How does a small helical protein take hold of a surface that is partly greasy and partly polar? Our target, a bacterial peptidyl-prolyl cis-trans isomerase, mixes hydrophobic side chains with amides and exposed backbone, and any polar group a binder buries needs a partner to replace its water. Every structure and effect here is computed, drawn from predictions of the interface rather than from measurements.

Here is the target: MRTSVRYFVILSLSGLLFSCSNVADNGASNATPETEDQKILNALGQALAQNVLGADLSEEELGFVQRGLTDAVLGQDALVPLDEYGPQIQGFMQQRMASAADDELALANAFMEEQASVDGAERTESGIVIQEITPGSGPSPSAEDTVQVHYHGTLRDGTVFDSSVDRGEPTTFPLTGVIPCWTEGLQHIGVGGKSRLVCPPDLAYGPQGSPGIPGNSALVFEVELLEIVEN

And here is the starting minibinder, 87 residues long: MTEEEFFEIVGEYLDLEKFTEEQKEALKEIYKELVENVDPEIKEENLAVIGYQLQVAIALELGIYASPEIGMKLFKLTNKLLEKARE

Predicted starting complex, target first:
């Protein structure tokens, strides 16, 4: 295994030094971002977190990662030799993410069973849990159709990973290009309808996951079918 | 998997003409890491972790991380790359 760790963002900074003695305890700001730049910097932190979300880091373990980041960005001496430990990062992350995904599968399966027992919910043969929120009056799409939707997607703990509703504009998807849960699940919704889809991991992103979605996550969507788009 | 095959697969999901030469060079480095780390005997749990890391690397190097449509494309793209690299 080669020593290059190219899956992490490398930042080069050049700028003016200000008097920064005796700054924050853990190097993190407690202030809510208010300016446009502060919001962009907070978003950068969230983007960088995608590299570590699947490793199930404790608060203490995150502290070591934060310290390494802070020291490197601020040009402080490294607490450990990167040439010795850098090559070990990939194997460490691989073990942690695989272990975390195994643990999450059990929790996702329990969540699917709980969601299937909710009044008004029905479970498909494939394992999707569907609950009608608003009946549709129009036709349902087929697996080959392109649809326009509003959707709101969360993890089982309520964490939003994606939402057209939050962006304020609908999104168009070919059903051949989405996760299997959507390909099948939207066929249960008529145009004008809204349903809650609870996707088991194997009909979503599986043990691999996706940025913002840990391995073996069950996903919760509220999907409103606005239109079946003609080719 | 050859470098040409890698870029052909990427081009099925992403518009390569919109990327700078620096971004294409970053993709070449990602290709090299992919073929170095994936072989036919790789365990499924390790393959899944590499797939996640591949999604993150592509998104970060290309600055395309924020789109929900791109997230689904990245998942399908990386699955196809992993299948090909495993052959």
């Amino acid at each position: 295994m080669r020593t290059s760790v190219r899956y992490f963002v490398i930042l080069s900074l050049s700028g003016l030094l200000f008097s920064c003695s005796n700054v924050a305890d853990n190097g993190a700001s407690n202030a809510t971002p208010e300016t446009e730049d502060q919001k962009i910097l907070n978003a950068l932190g969230q983007a960088l977190a995608q590299n570590v979300l699947g490793a199930d880091l404790s608060e203490e373990e995150l502290g070591f990662v934060q310290r390494g980041l802070t020291d490197a960005v601020l040009g402080q001496d490294a607490l450990v030799p990167l040439d010795e430990y850098g090559p070990q990062i990939q194997g460490f992350m691989q073990q942690r993410m695989a272990s975390a995904a195994d643990d999450e599968l059990a929790l996702a399966n329990a969540f699917m069973e709980e969601q299937a027992s909710v009044d008004g919910a029905e479970r498909t043969e494939s394992g999707i849990v569907i609950q009608e929120i608003t009946p549709g009056s129009g036709p349902s799409p087929s697996a080959e159709d392109t649809v326009q939707v509003h959707y709101h997607g969360t993890l089982r703990d309520g964490t939003v990973f994606d939402s057209s509703v939050d962006r304020g504009e609908p999104t168009t998807f070919p059903l051949t290009g989405v996760i299997p849960c959507w390909t099948e699940g939207l066929q249960h919704i008529g145009v004008g309808g809204k349903s809650r889809l609870v996707c088991p991991p194997d009909l979503a992103y599986g043990p691999q996951g996706s940025p913002g979605i840990p391995g073996n996550s069950a996903l919760v969507f509220e999907v409103e079918l606005l239109e079946i788009v003609e080719n | 998997m050859t470098e040409e095959e890698f870029f052909e697969i990427v081009g099925e999901y992403l518009d390569l003409e919109k990327f700078t030469e620096e971004q294409k060079e970053a993709l070449k480095e990602i290709y090299k890491e992919l073929v170095e780390n994936v072989d036919p005997e790789i365990k499924e749990e390790n393959l899944a972790v590499i797939g996640y890391q591949l999604q993150v690397a592509i998104a970060l190097e290309l600055g395309i991380y924020a789109s929900p449509e791109i997230g689904m494309k990245l998942f399908k793209l990386t699955n196809k790359l992993l299948e090909k690299a495993r052959e």

Each design mutates the best binder so far, which we call the incumbent.

We begin with L60Q, in the binder's third helix. The starting design has no reliable placement on the target, so L60 has no contacts to describe. The mutation is predicted to stabilize the complex, and we keep it. Q60 only grazes target I10, S12, A47 and N51. An amide may suit this partly exposed spot better than leucine, but such faint contacts explain little.

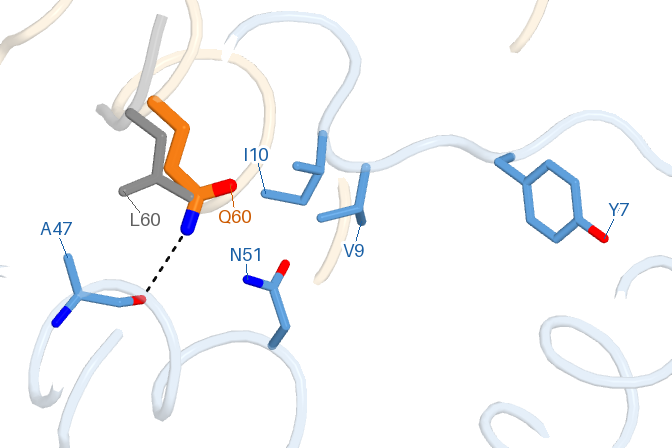
L60Q, with the old side chain in gray, the new one in orange, and target residues including I10, A47 and N51 in blue. These views use one predicted model apiece and draw its polar contacts as dashes; the description keeps to bonds found in a majority of the models.

Next comes M72Y, in helix 4, where methionine rests against target V178. This too is predicted to stabilize the complex, giving a new incumbent. Tyrosine covers target G177, V178, I179 and P180, so its broad ring probably fits this loop better. Elsewhere, binder Q55, T78 and N79 gain hydrogen bonds to target Q208, while binder K76 loses one to the backbone of target T176.

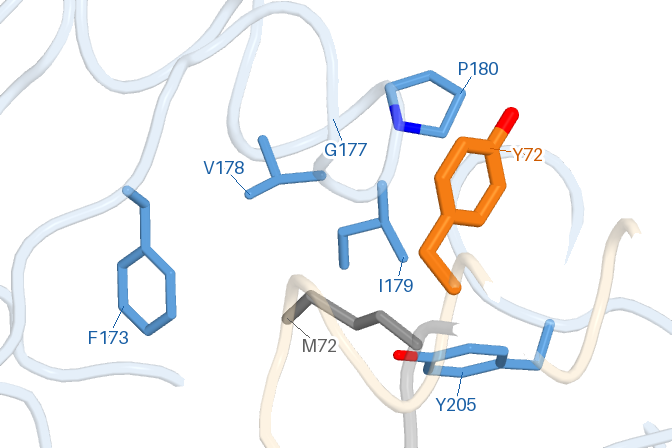
M72Y beside target G177, V178, I179 and P180.

Now consider Q55K+A66T. Q55, in helix 3, hydrogen-bonds to target Q208, S210 and the G209 backbone and touches P211; A66, in the following loop, has no steady partner. The pair is predicted to stabilize the complex, and both mutations are carried forward. K55 keeps the bonds to Q208 and G209, while T66 lies against target Y205 and bonds to S210 and the P211 backbone. Binder S67 and P68 also gain backbone hydrogen bonds. Anchoring the loop is a plausible reason, though we cannot separate the two mutations.

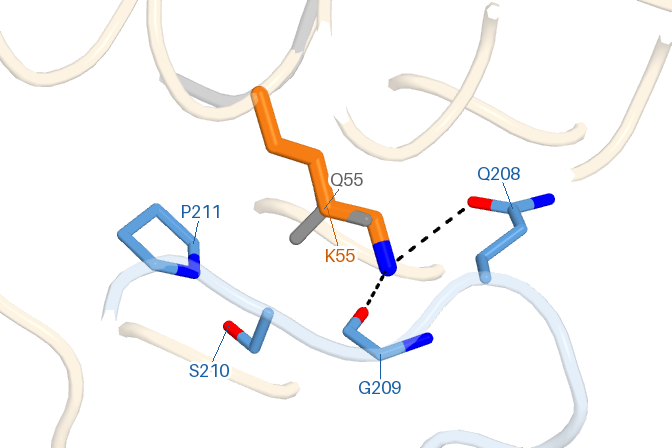
Q55K with target Q208, G209, S210 and P211.

Y52H changes a helix 3 tyrosine that bonds to the backbone of target Q50 and lies against M97, Q208 and S210. Predicted stability is about the same, so the incumbent stays. Histidine keeps that packing and bonds to the Q208 backbone instead, suggesting that either polar ring can serve.

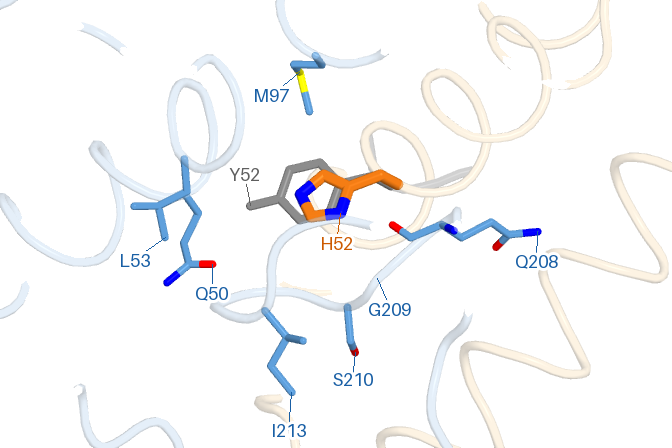
Y52H among target Q50, M97, Q208 and S210.

Staying in helix 3, we try G51F+Q60M. G51 brushes target Q208, and Q60 by now bonds to the backbone of target A47. The combination is predicted to destabilize the complex severely and is dropped. No dependable binding arrangement remains. Phenylalanine may not fit where glycine was, and methionine cannot replace the amide's hydrogen bond; either could be responsible.

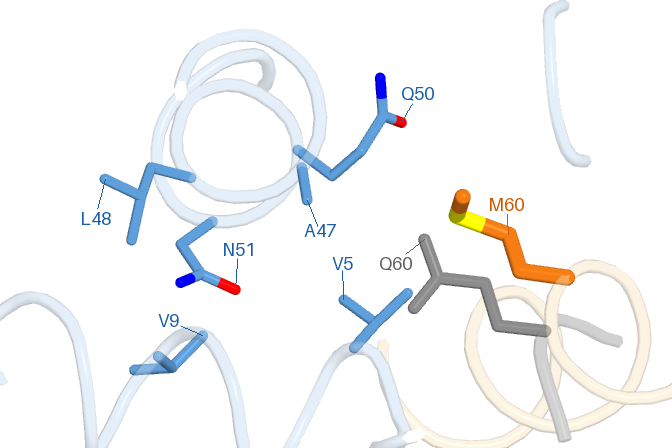
Q60M with target A47, Q50 and N51.

Q60E+E69Q moves a negative charge. Q60 has its bond to target A47, and E69, in helix 4, rests on target F173 and P174. We get a large predicted destabilization and keep neither mutation. Q69 retains its packing, but E60 merely skims target A47, Q50 and N51, and binder T66 loses target Y205 and S210. Glutamate cannot donate a hydrogen bond to a backbone carbonyl, which makes it the likelier cause, though it is not tested alone.

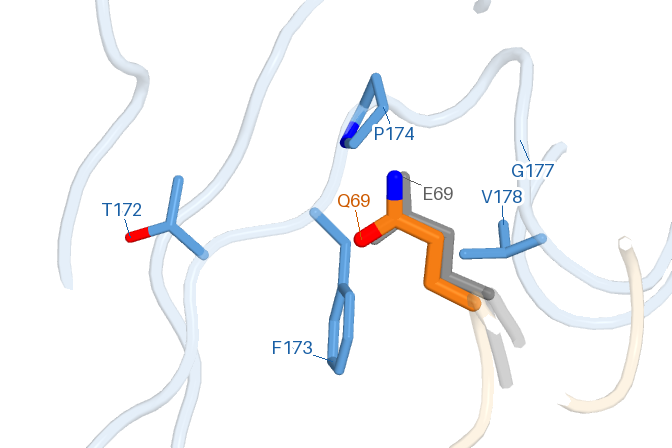
E69Q beside target T172, F173 and P174.

What about S67K? This loop serine touches target F173, and its backbone bonds to target Y205. On its own, the mutation is predicted to destabilize the complex greatly, so serine stays. The binder can no longer be placed with confidence. Perhaps lysine is too long for the space, or its charge is unwelcome near target R167.

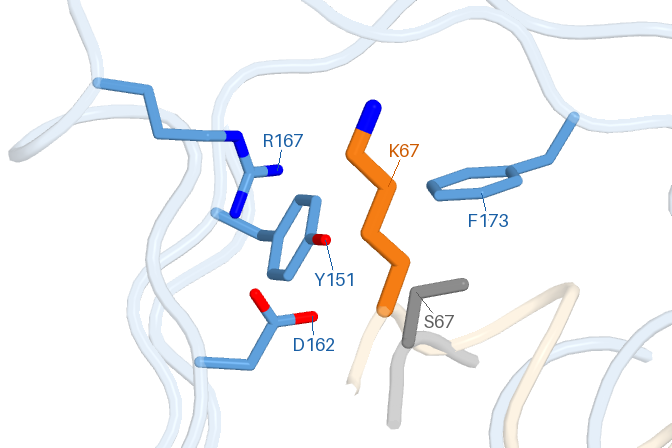
S67K laid onto the earlier design's pose, with target Y151, D162, R167 and F173.

S67D gives the same serine, with the same contacts, a negative charge. The complex is predicted to be about as stable as before, and the incumbent stands. Aspartate still touches target F173, although the Y205 bond goes, as do binder T66's contacts with target Y205 and S210. A short side chain seems tolerable here, but the contacts do not explain why those losses cost so little.

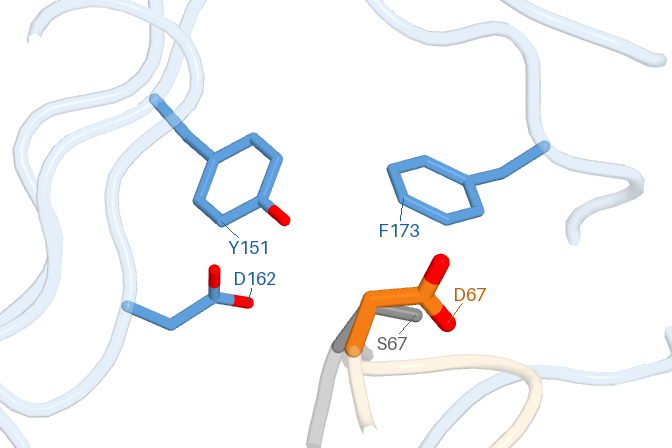
S67D with target Y151, D162 and F173.

In Q53Y+T66L, we replace a helix 3 glutamine bonded to target Q90 and the threonine that engages target Y205, S210 and P211. The prediction is a strongly destabilized complex, and we discard the pair. Y53 reaches target F8, V9, N51 and M97, but L66 retains only packing against P211, and binder S67 loses its backbone bond. New contacts along the target's helices apparently fail to make up for the lost hydrogen bonds.

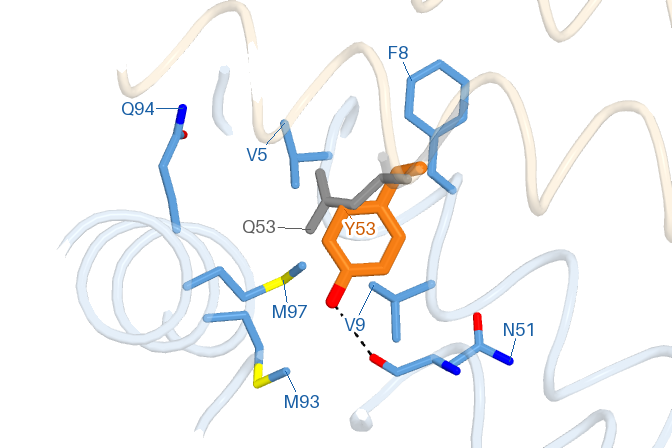
Q53Y among target F8, V9, N51 and M97.

E33I+E36L+Q60F+E61P spans helices 2 and 3. E33 lies against target V5 and F8, the E36 backbone bonds to target R2, Q60 bonds to target A47, and E61 has no regular partner. Together these mutations are predicted to destabilize the complex sharply, and none is kept. Of the four, only F60 holds a contact, against A47, while binder T66 and P68 lose some of theirs. Proline may distort the end of helix 3, but that is one suspect among several.

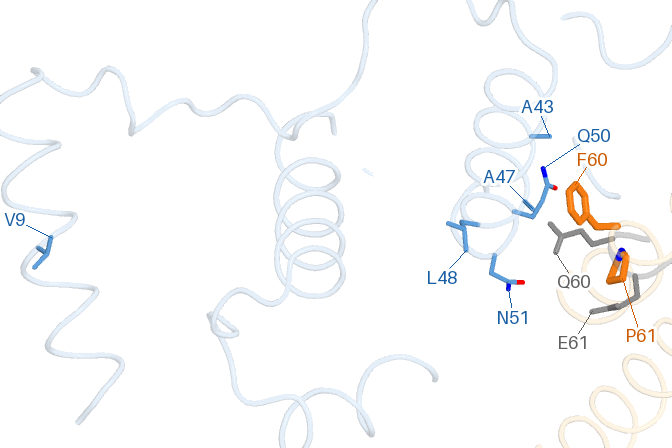
Q60F+E61P near target A47, Q50 and N51.

Then we have E45Q+I64L+S67T+F75Y. E45, in helix 3, touches target A98; I64, in the loop, makes no lasting contact; S67 engages target F173 and Y205; and F75, in helix 4, also meets Y205. This set is predicted to stabilize the complex and becomes the incumbent. Each position keeps its previous contacts, and binder T66 adds packing against target S210. These conservative changes may settle the loop, but no single one can claim the credit.

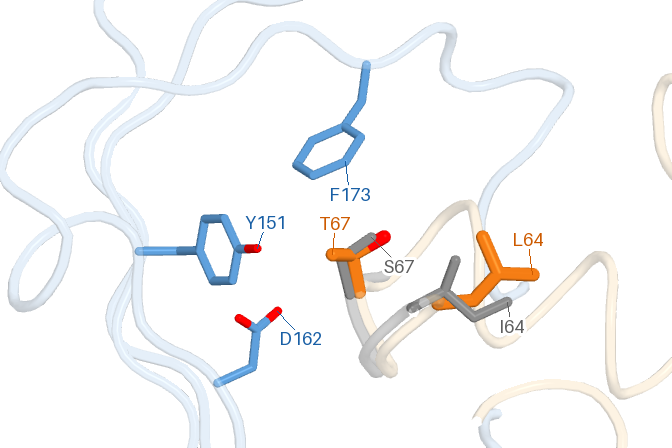
S67T+I64L with target Y151, D162 and F173.

Y65E+T66L alters neighboring loop residues. Y65 lightly touches target D162 and R167, while T66 packs against target Y205 and S210 and bonds to S210 and P211. A large destabilization is predicted, so we leave both behind. E65 finds no steady partner, and L66 again touches only P211. Both designs containing T66L fare poorly, which suggests that the hydroxyl matters, although each carries a second mutation.

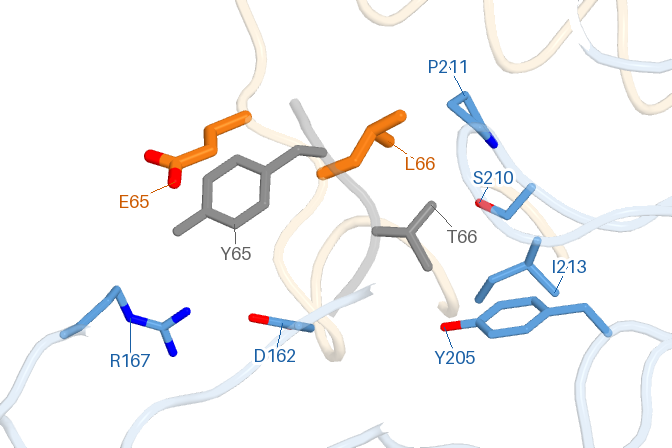
T66L+Y65E with target D162, R167, Y205, S210 and P211.

With E33F+Q45E, we change the glutamate lying on target V5 and F8 and revert the glutamine on target A98. Predicted stability hardly moves, and the incumbent remains. F33 meets target Q90 instead, and E45 still touches A98. Binder Y65 gains hydrogen bonds to target D162 and R167 as binder T66 loses its bond to target S210 and its packing on Y205, so gains and losses may cancel.

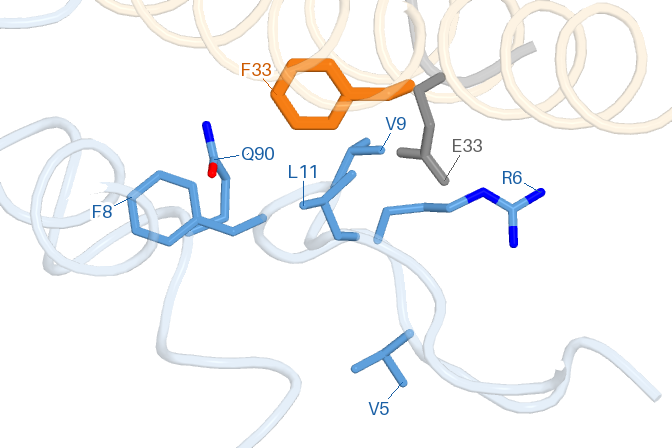
E33F with target V5, F8 and Q90.

L74M exchanges a helix 4 leucine that sits against target P211. It is predicted to leave the complex essentially unchanged and is not adopted. Methionine makes the same contact, so either hydrophobic chain seems sufficient to cover the proline ring.

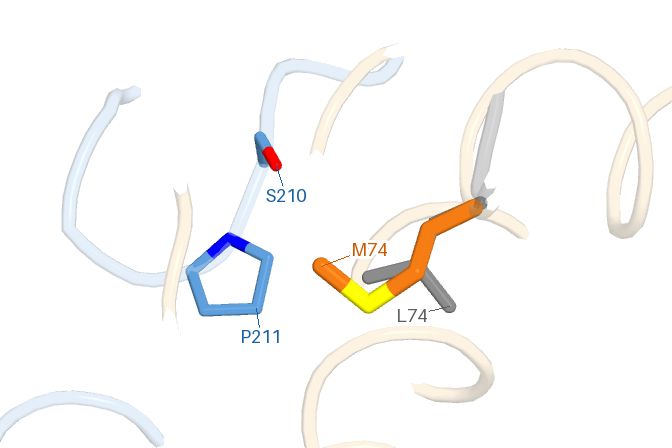
L74M beside target S210 and P211.

A48Y enlarges a helix 3 alanine that touches target P207 and Q208. The complex is predicted to be neither stabilized nor destabilized appreciably, and alanine stays. Tyrosine meets the same partners, while binder L54 loses target F8. There appears to be room for the ring but little more for it to hold.

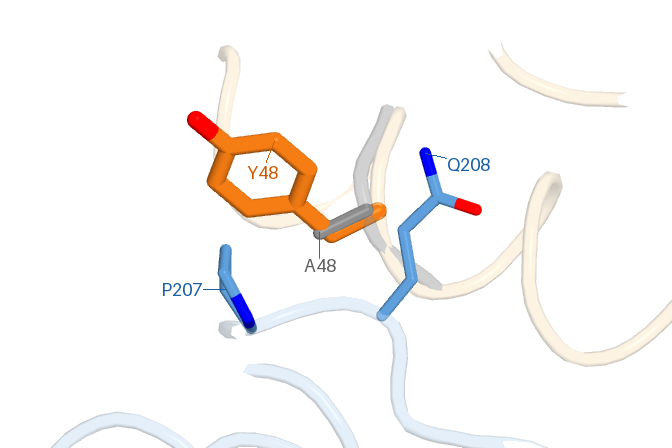
A48Y beside target P207 and Q208.

Now take A57K+P68V. A57, in helix 3, grazes target F8 and S12. P68 begins helix 4, nestled among target Y151, F173, V178 and W182, with a backbone-to-backbone bond to I179. The pair is predicted to destabilize the complex markedly and is set aside. K57 has no steady contact. V68 keeps Y151 and F173 and bonds through its backbone to target D162, but loses V178, I179 and W182. Proline's compact ring probably suits this pocket, though binder E33, Q53 and L54 also lose target F8, so the lysine may contribute.

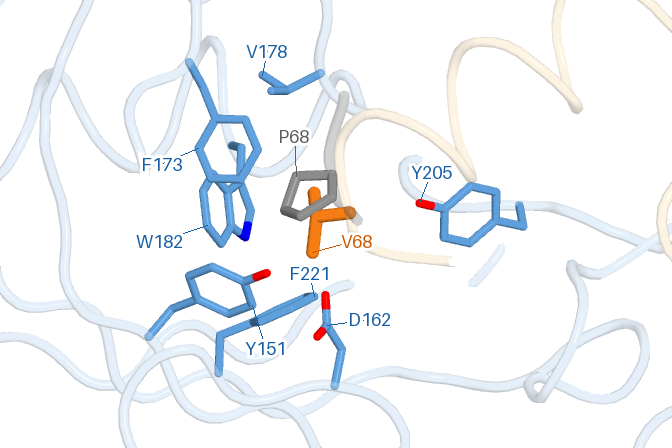
P68V among target Y151, D162, F173, V178 and W182.

V49L+K55M returns us to helix 3. V49 fits against target Q94, M97 and A98, and K55 bonds to target Q208 and the G209 backbone while leaning on P211. These mutations are predicted to destabilize the complex heavily, and neither is retained. The binder is left without a credible placement. Leucine may crowd the target helix, and methionine lacks lysine's hydrogen-bonding amine; we cannot tell which matters more.

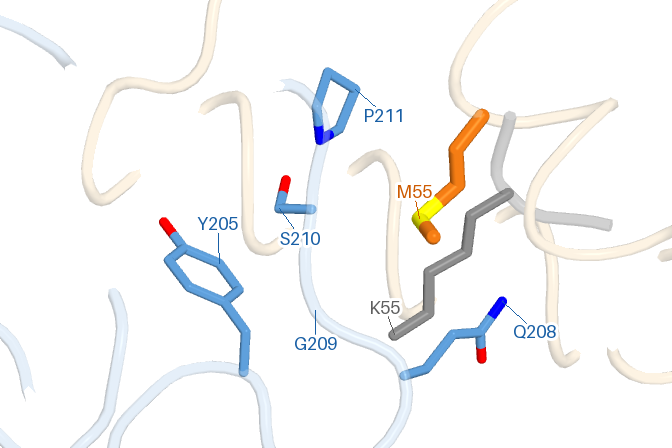
K55M with target Q208, G209, S210 and P211.

The best design overall therefore carries E45Q+Q55K+L60Q+I64L+A66T+S67T+M72Y+F75Y. Its interface is modelled with confidence, and its complex is predicted to be far more stable than the starting one.

Here is its sequence: MTEEEFFEIVGEYLDLEKFTEEQKEALKEIYKELVENVDPEIKEQNLAVIGYQLKVAIAQELGLYTTPEIGYKLYKLTNKLLEKARE

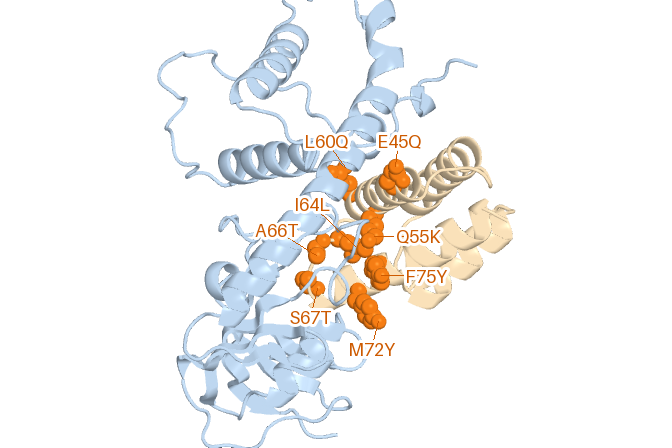
The whole final complex, with the target in pale blue, the binder in pale orange, and side chains that differ from the start as orange spheres.

So what does this target want? The predictions favor a binder loop fitted closely to its aromatic pocket: threonine at 66 to bond with target S210 and P211, a short side chain at 67 against target F173, and proline at 68 in the pocket itself. Beside these, they favor tyrosine at 72, spread over target G177 to P180.

Along binder helix 3, they favor valine at 49, a polar ring at 52, and hydrogen-bond donors at 55 and 60: lysine facing target Q208 and G209, and glutamine facing target A47 and Q50. Only the gains from Q60 and Y72 are isolated by single mutations; the preferences at 49, 55, 66 and 68 are inferred from combinations. Binder positions 48 and 74 leave some freedom.

The clearest thing to avoid is lysine at 67. The predictions also disfavor designs that trade the donors at 55, 60 or 66 for hydrophobic side chains and, less certainly, those with bulk at 51, lysine at 57, glutamate at 60 or proline at 61. They favor rings over the target's hydrophobic patches and polar partners for its exposed backbone.